# Editing a nanobody against a putative pre-16S rRNA nuclease

The target was a putative pre-16S rRNA nuclease from a Thermoleophilia bacterium.

Target sequence: MADDPAWSEGRVLALDFGAKRTGVAVSDPTGVVVRPLEIVPKANTSDGLRTISDLIIEHDVTHIVVGLPTGLGGDETKQTAQARSFAARLRQSVTIPVSLHDERFTSKLADYTRAVTGSVASRDSLAACHVLESWMEAQRT

Starting nanobody, numbered sequentially along the chain: DVQLVESGGGLVQPGGSLRLSCAASESDWIILRLAWYRQGPGEQRELVAVIWLSGRTKYADSVKGRFTISRDNAKNMVYLLMSNLRPEDTAVYYCNRGRNGPWGQGTQVTVSS

Predicted structure:
């Protein structure tokens, strides 16, 4: 098996953007585990962005990943455009890097994760865990 | 931060089977990615198997078809089922994220007649 470099980017905050409810997850500094956090309501508002800024400070976050919900086959949707607009506004509000990551099927993966872990976290924040997983693995390869 | 603790090692005859366990220490954390590594006498640690939160897995060529990584989320456990063991599988086995993380004590697997 080839080299398997450790995650070294610090704590990552993953956001599964939704206009009304944005799922949130945070990694440990080494990328071994993830914790789903409470959703951020209406994240693309002044109050929502402030909540995200507070999370960055609280969790010592060094990188944000925003999931891009695309349709089957990777097509751009209204939700995709809203997520891109949100990410652009977030980049203007924070001083740490914000990356976009195309991730499909996070809702089904969230349902799987709830069933197998028994987690009481929201479906949205379990989906954010999968955005984080997918993005971190893309960085390793 | 979360601690990962290995167990389940032992002495086994060639062709035998053994199941290793990796336990996470905290209930609020979900294992995002877990890898089993092993280190034989005088060798560098090598990656053996990986499991992701999604359930996706990956194996080293040397163990493919003989080892199975799995997870039991009700117990917050990750397992490595080792079948058809060979003397060259003798090593200390570790569960961890990568080379830079804190390493546990590992669990010794010895395959010997």
């Amino acid at each position: 098996m080839a080299d398997d470099p450790a995650w070294s980017e610090g704590r990552v905050l993953a956001l599964d953007f939704g206009a009304k409810r944005t799922g949130v997850a945070v990694s440990d500094p080494t990328g071994v585990v993830v914790r789903p956090l409470e959703i951020v309501p209406k994240a693309n508002t002044s109050d929502g962005l402030r909540t995200i800024s507070d999370l960055i400070i609280e969790h010592d976050v060094t990188h944000i990943v925003v999931g891009l919900p695309t349709g089957l086959g990777g097509d751009e949707t209204k939700q995709t455009a809203q997520a891109r607009s949100f990410a652009a506004r977030l980049r203007q509000s924070v001083t740490i890097p914000v990356s976009l990551h195309d991730e499909r099927f996070t809702s089904k993966l969230a349902d799987y994760t709830r069933a197998v872990t028994g987690s009481v976290a929201s479906r949205d924040s379990l989906a954010a865990c999968h955005v984080l997983e997918s993005w971190m693995e893309a960085q390793r390869t | 931060d979360v601690q990962l603790v290995e167990s389940g090692g032992g002495l086994v005859q060639p062709g035998g089977s053994l199941r290793l366990s990796c336990a996470a220490s905290e209930s609020d954390w979900i294992i995002l990615r877990l890898a089993w590594y092993r280190q034989g006498p005088g060798e560098q640690r090598e990656l053996v198997a990986v499991i992701w939160l999604s359930g996706r897995t990956k194996y080293a060529d040397s163990v493919k078809g003989r080892f199975t990584i799995s997870r039991d989320n009700a117990k917050n456990m990750v397992y490595l089922l080792m079948s058809n063991l060979r003397p060259e599988d003798t090593a200390v086995y570790y569960c961890n994220r990568g080379r830079n993380g804190p390493w546990g004590q590992g669990t010794q697997v010895t395959v010997s007649s």

All structures and binding outcomes here were computed, not measured.

## Variant 1: aspartate in place of Trp52

With aspartate in place of the binder's Trp52, recognition of the target was predicted to deteriorate sharply. In the starting design, which served as the first reference, this CDR2 tryptophan lay against target Glu133 and Glu137 and hydrogen-bonded to the latter. The variant had no reliable pose. Losing the large ring probably hurt, as may bringing a negative charge near the glutamates.

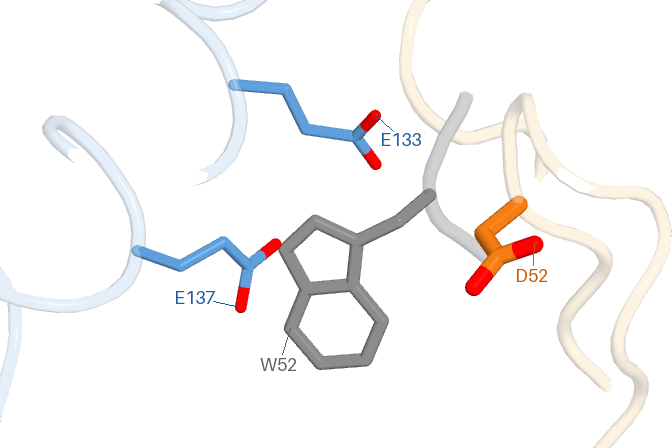
Aspartate in place of binder Trp52 near target Glu133 and Glu137, with the old side chain gray, the new one orange and target residues blue. In every panel, a dashed line is a polar contact in that particular model; some don't hold up in repeat predictions, and the text doesn't count them.

## Variant 2: arginine in place of Leu32, histidine in place of Asn100

Against the reference, this variant lost heavily on predicted affinity. Leu32 in CDR1 had formed a backbone hydrogen bond with target Val32 and nestled against target Val33, Val34, Leu132 and Glu133. Asn100 in CDR3 had touched target Ala6. Arginine seemed ill suited to the leucine's largely nonpolar surroundings, but with no dependable pose and both edits made together, the cause stayed open.

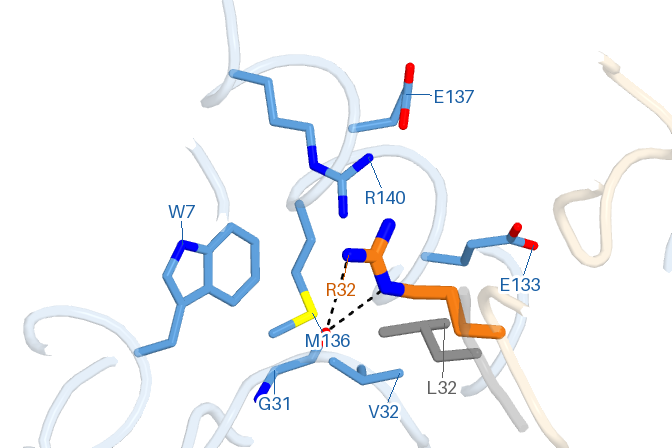
Arginine in place of binder Leu32, with target Val32, Glu133, Met136 and Glu137.

## Variant 3: tyrosine in place of Arg33

The Tyr33 form of the binder was predicted to grip the target far less tightly. Arg33 in CDR1 had made salt bridges with target Asp4 and Glu137 and a backbone hydrogen bond with target Val32, though it also sat near the target's positive Arg140. The variant could not be placed with confidence. Neutral tyrosine cannot form salt bridges, which likely contributed.

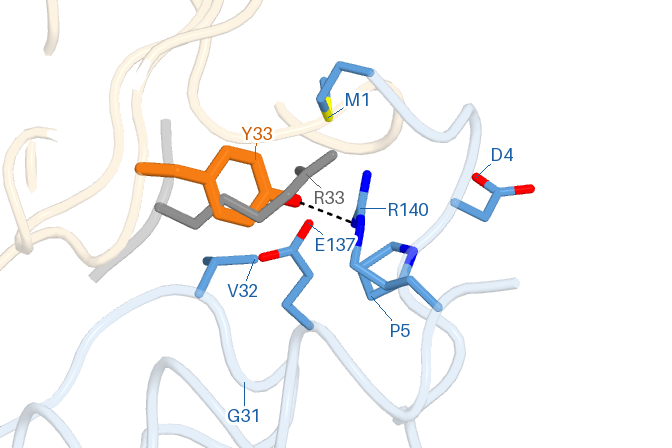
Tyrosine in place of binder Arg33, with target Asp4, Val32, Glu137 and Arg140.

## Variant 4: tyrosine in place of both Ile30 and Leu53

The double tyrosine variant: a much worse binder, by prediction. Ile30 in CDR1 had rested on target Pro36 and bonded backbone to backbone with target Val34. Leu53 in CDR2 had met target Cys129 and His130, its backbone hydrogen-bonding to target Glu133. No convincing pose emerged. Either ring might have fitted poorly, and the pairing could not show which.

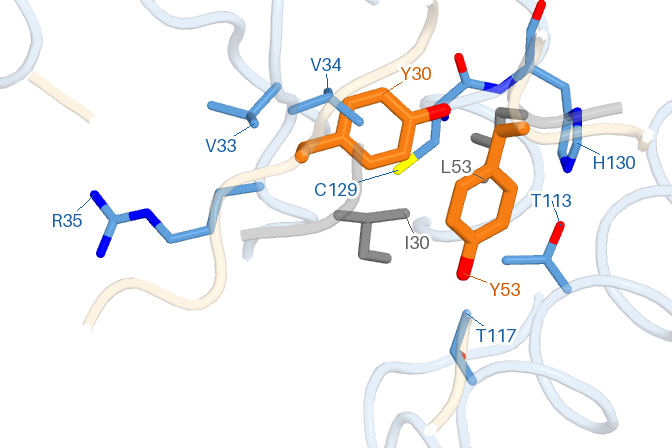
Tyrosines in place of binder Ile30 and Leu53, laid onto the reference pose, with target Val34, Arg35, Cys129 and His130.

## Variant 5: arginine in place of Leu53

Arginine in place of Leu53 appeared highly beneficial to predicted binding. Where leucine had touched target Cys129 and His130, arginine lay against target Tyr112 and Glu133 and formed a salt bridge with that glutamate. Its long, positively tipped side chain plausibly suited this aromatic and acidic patch.

The pose also shifted. Binder Ile30 left target Pro36 for Tyr112 and Cys129, while binder Arg33 lost its salt bridge to target Asp4 and settled against target Val32. The gain may therefore have extended beyond the new charge pair. This variant became the reference.

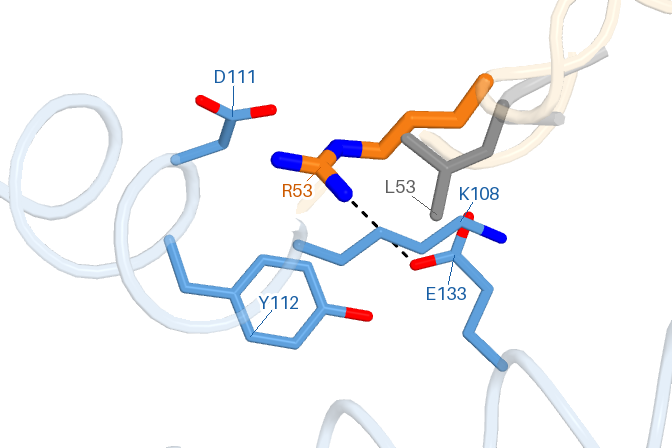
Arginine in place of binder Leu53, with the old binder laid onto the new pose, near target Lys108, Asp111, Tyr112 and Glu133.

## Variant 6: isoleucine in place of Asp28, asparagine in place of Ile30

With these CDR1 edits, recognition was expected to deteriorate greatly. Asp28 had formed a salt bridge with target Arg35. Ile30, besides its backbone bond, had fitted against target Val34, Tyr112, Val116 and Cys129. The variant lacked a trustworthy pose. It removed a charge pair and put a polar group in a greasy site, either of which might have mattered.

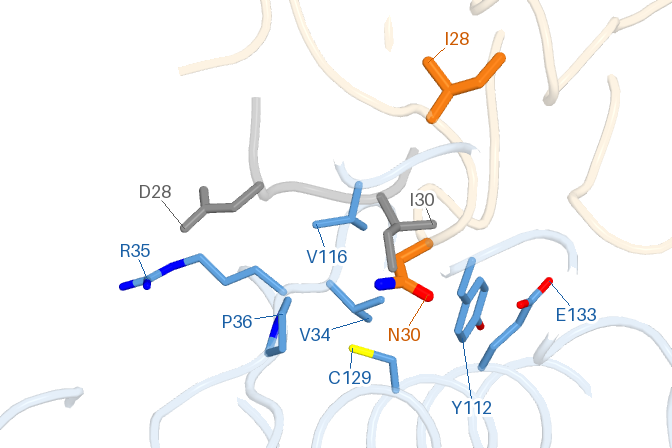
Isoleucine in place of binder Asp28 and asparagine in place of Ile30, laid onto the reference pose, with target Val34, Arg35, Tyr112, Val116 and Cys129.

## Variant 7: isoleucine in place of Asp28

Against the reference, the Ile28 variant lost badly on computed affinity. Again no reliable pose was found, so this edit sufficed for a large loss without Asn30. Isoleucine could not pair with target Arg35 as aspartate had, and it added branched bulk to the loop. This result could not separate those effects.

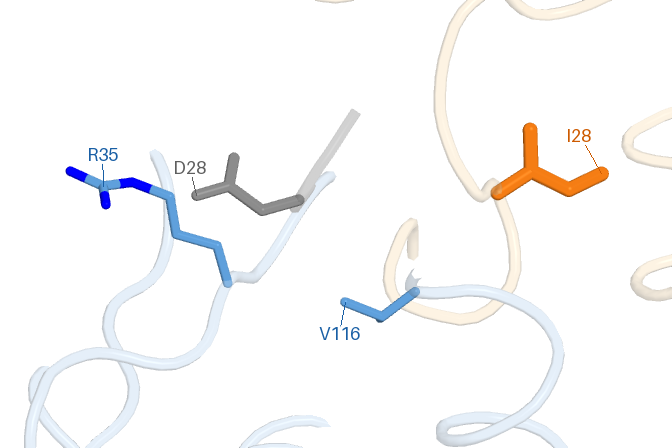
Isoleucine in place of binder Asp28, laid onto the reference pose, with target Arg35 and Val116.

## Variant 8: glycine in place of Asp28

The Gly28 form was predicted to grip the target more tightly. It gave up the salt bridge to target Arg35 and only grazed target Val34, Arg35, Pro36 and Thr117. The bridge was thus dispensable, suggesting that isoleucine's problem had been its shape. No new contact explained the gain, though glycine's small size and backbone freedom may have eased the loop's fit. Gly28 joined Arg53 in the reference.

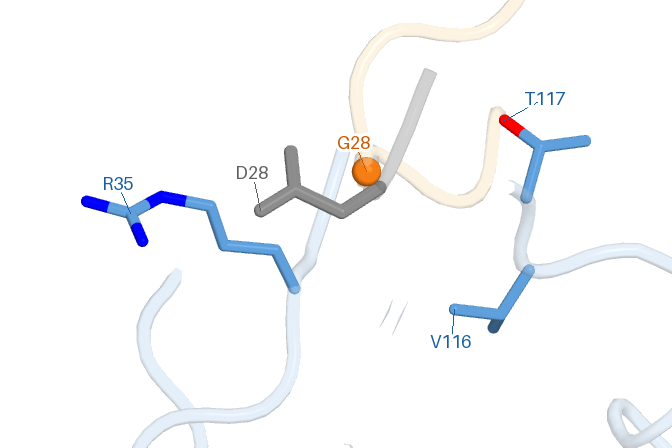
Glycine in place of binder Asp28, with target Arg35, Val116 and Thr117.

## Variant 9: arginine in place of Gly28

Arginine in place of Gly28: a worse binder in the prediction. Where glycine had hardly touched the target, arginine pressed against target Arg35, bringing like charges together. Repulsion and added bulk probably outweighed the contacts gained elsewhere, from binder Lys58 to target Asp4 and from binder Ala60 to target Met1.

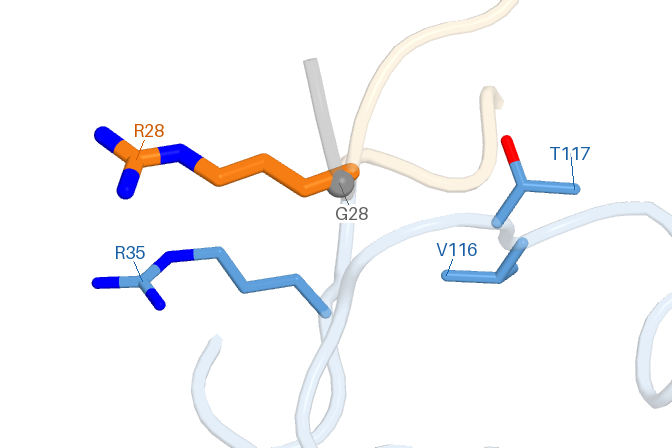
Arginine in place of binder Gly28, with target Arg35, Val116 and Thr117.

## Variant 10: isoleucine in place of Leu32, threonine in place of Ser54

These edits appeared strongly detrimental to modelled binding. Ile32 kept leucine's backbone bond and its contacts with target Val32, Val34 and Glu133, adding Met136. Thr54 in CDR2, like the serine, only brushed the target.

Those local contacts explained little, but the pose moved. Binder Ile30 lost target Cys129, and binder Trp52 lost target Arg140. Binder Arg33 gave up the salt bridge it had by then formed with target Asp3 and approached the like-charged Arg140. Both new side chains branch near the backbone, and either could have prompted the shift.

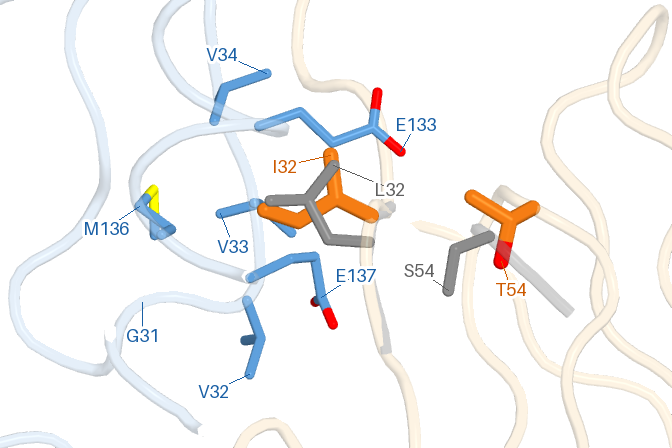
Isoleucine in place of binder Leu32 and threonine in place of Ser54, with target Val32, Val34, Glu133, Met136 and Glu137.

## Variant 11: valine in place of Leu32, glycine in place of Arg33

With both edits made, recognition was predicted to fall steeply. In the reference, both residues bonded through their backbones to target Val32, with Leu32 also reaching target Val34 and Glu133 and Arg33 pairing with target Asp3. The variant had no credible pose. Shortening these neighbours presumably stripped away packing and charge, though their shares were unknown.

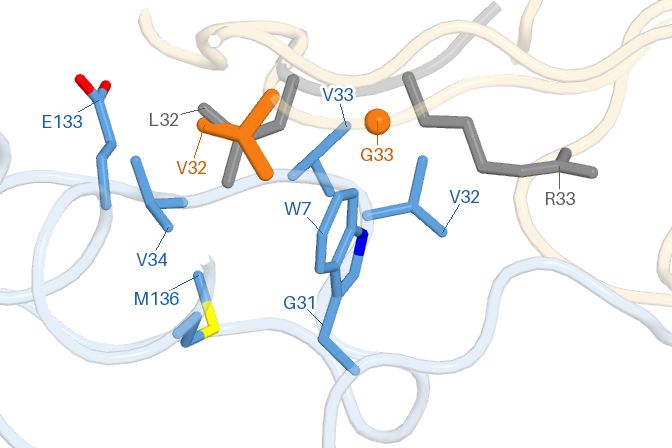
Valine in place of binder Leu32 and glycine in place of Arg33, with target Val32, Val33, Val34 and Glu133.

## Variant 12: serine in place of Arg56, asparagine in place of Lys58

Against the reference, this CDR2 variant won on predicted affinity. Arg56 had formed a salt bridge with target Glu137 but also lay near target Arg140, which the small serine merely skimmed. Asn58 rested against target Met1, which lysine had scarcely reached. Relief of repulsion or closer packing could have helped, but neither edit was tested alone. Both were carried into the reference.

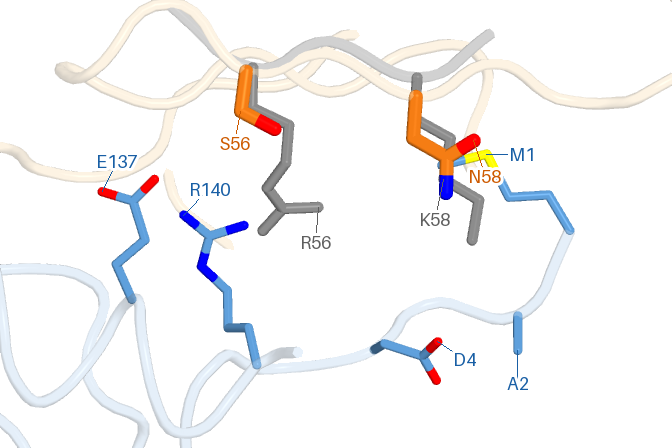
Serine in place of binder Arg56 and asparagine in place of Lys58, with target Met1, Asp4, Glu137 and Arg140.

## Variant 13: threonine in place of Trp52

The Thr52 form was computed to grip the target much less tightly. Tryptophan, which by now lay against target Ala6 and Arg140, gave way to a residue with no lasting target contact. The pose shifted, and binder Ile30 lost target Cys129 while binder Tyr37 lost its hydrogen bond to target Asp3. Since neutral threonine and acidic aspartate both fared poorly, the missing ring was the likeliest common cause.

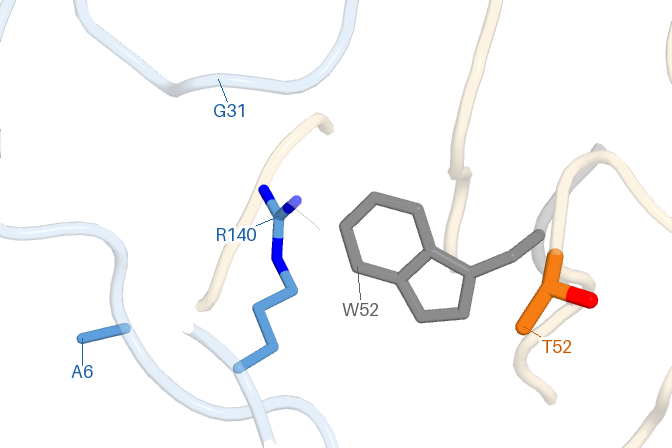
Threonine in place of binder Trp52, with target Ala6, Gly31 and Arg140.

## Variant 14: glycine in place of Arg33

Glycine in place of Arg33: a far worse predicted binder. The salt bridge to target Asp3 and the backbone bond to target Val32 disappeared, leaving only a faint touch on that valine. The pose moved, with binder Tyr37 switching from target Asp3 to Asp4 and binder Leu47 leaving target Met1. This edit could thus cause a large loss without valine at binder position 32. Alongside the tyrosine result, it suggested that arginine's charge and reach helped hold the pose.

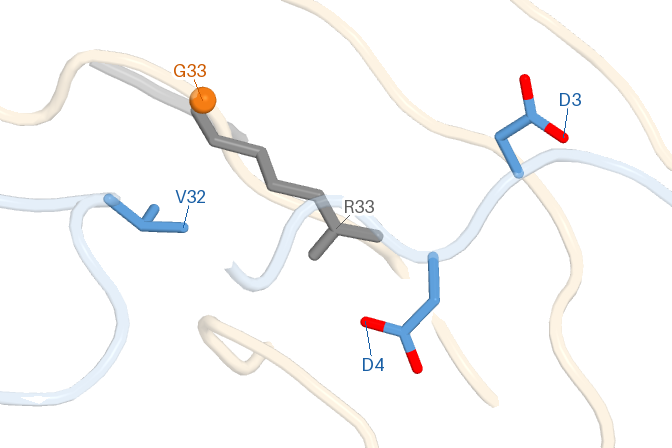
Glycine in place of binder Arg33, with target Asp3, Asp4 and Val32.

## Variant 15: methionine in place of Ile31

Methionine in place of Ile31 appeared largely inconsequential for predicted binding. Both nonpolar side chains lay against target Val33, suggesting some tolerance at this CDR1 position. Binder Tyr37 and Arg99 lost their links to target Asp3 without evident cost. The reference kept Ile31.

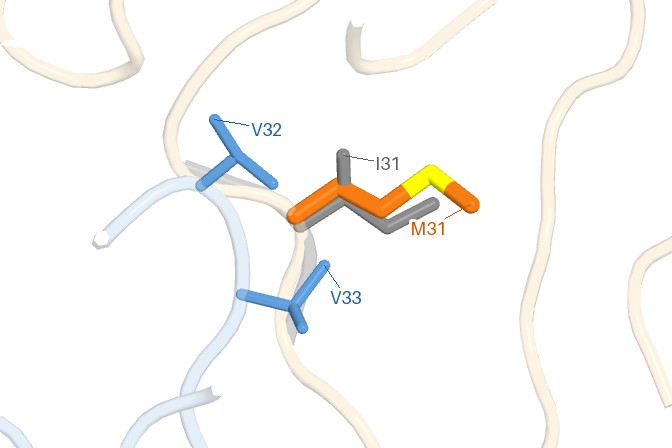
Methionine in place of binder Ile31, with target Val32 and Val33.

## What the predictions favored

The best design was variant 12, carrying Gly28, Arg53, Ser56 and Asn58. It had a confidently modelled interface and was predicted to bind far better than the start.

Final sequence: DVQLVESGGGLVQPGGSLRLSCAASESGWIILRLAWYRQGPGEQRELVAVIWRSGSTNYADSVKGRFTISRDNAKNMVYLLMSNLRPEDTAVYYCNRGRNGPWGQGTQVTVSS

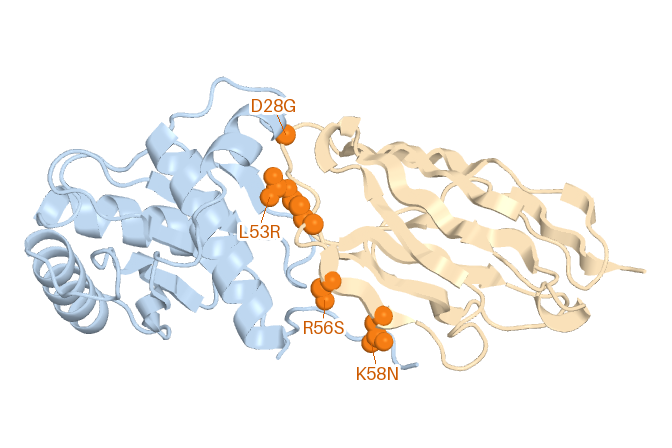
The final complex, with the target pale blue, the binder pale orange and side chains that differ from the start as orange spheres.

The predictions favored a CDR1 whose backbone paired with target Val32 and Val34, with nonpolar side chains from binder Trp29 through Leu32 covering that stretch and Ile30 reaching target Tyr112 and Cys129. They favored arginine at binder position 33 for the target's acidic N-terminus, arginine at 53 for target Tyr112 and Glu133, and a large ring at 52 against target Ala6 and Arg140. Glycine did best at binder position 28, and neutral Ser56 and Asn58 helped as a pair.

The changes to avoid were bulk or positive charge at binder position 28, beside target Arg35, a small side chain at 52, and loss of Arg33. Replacing binder Ile30 or Leu32 also looked risky, although those edits were never isolated. Salt bridges had to be judged in context, since those from binder Asp28 and Arg56 were given up in variants predicted to bind better.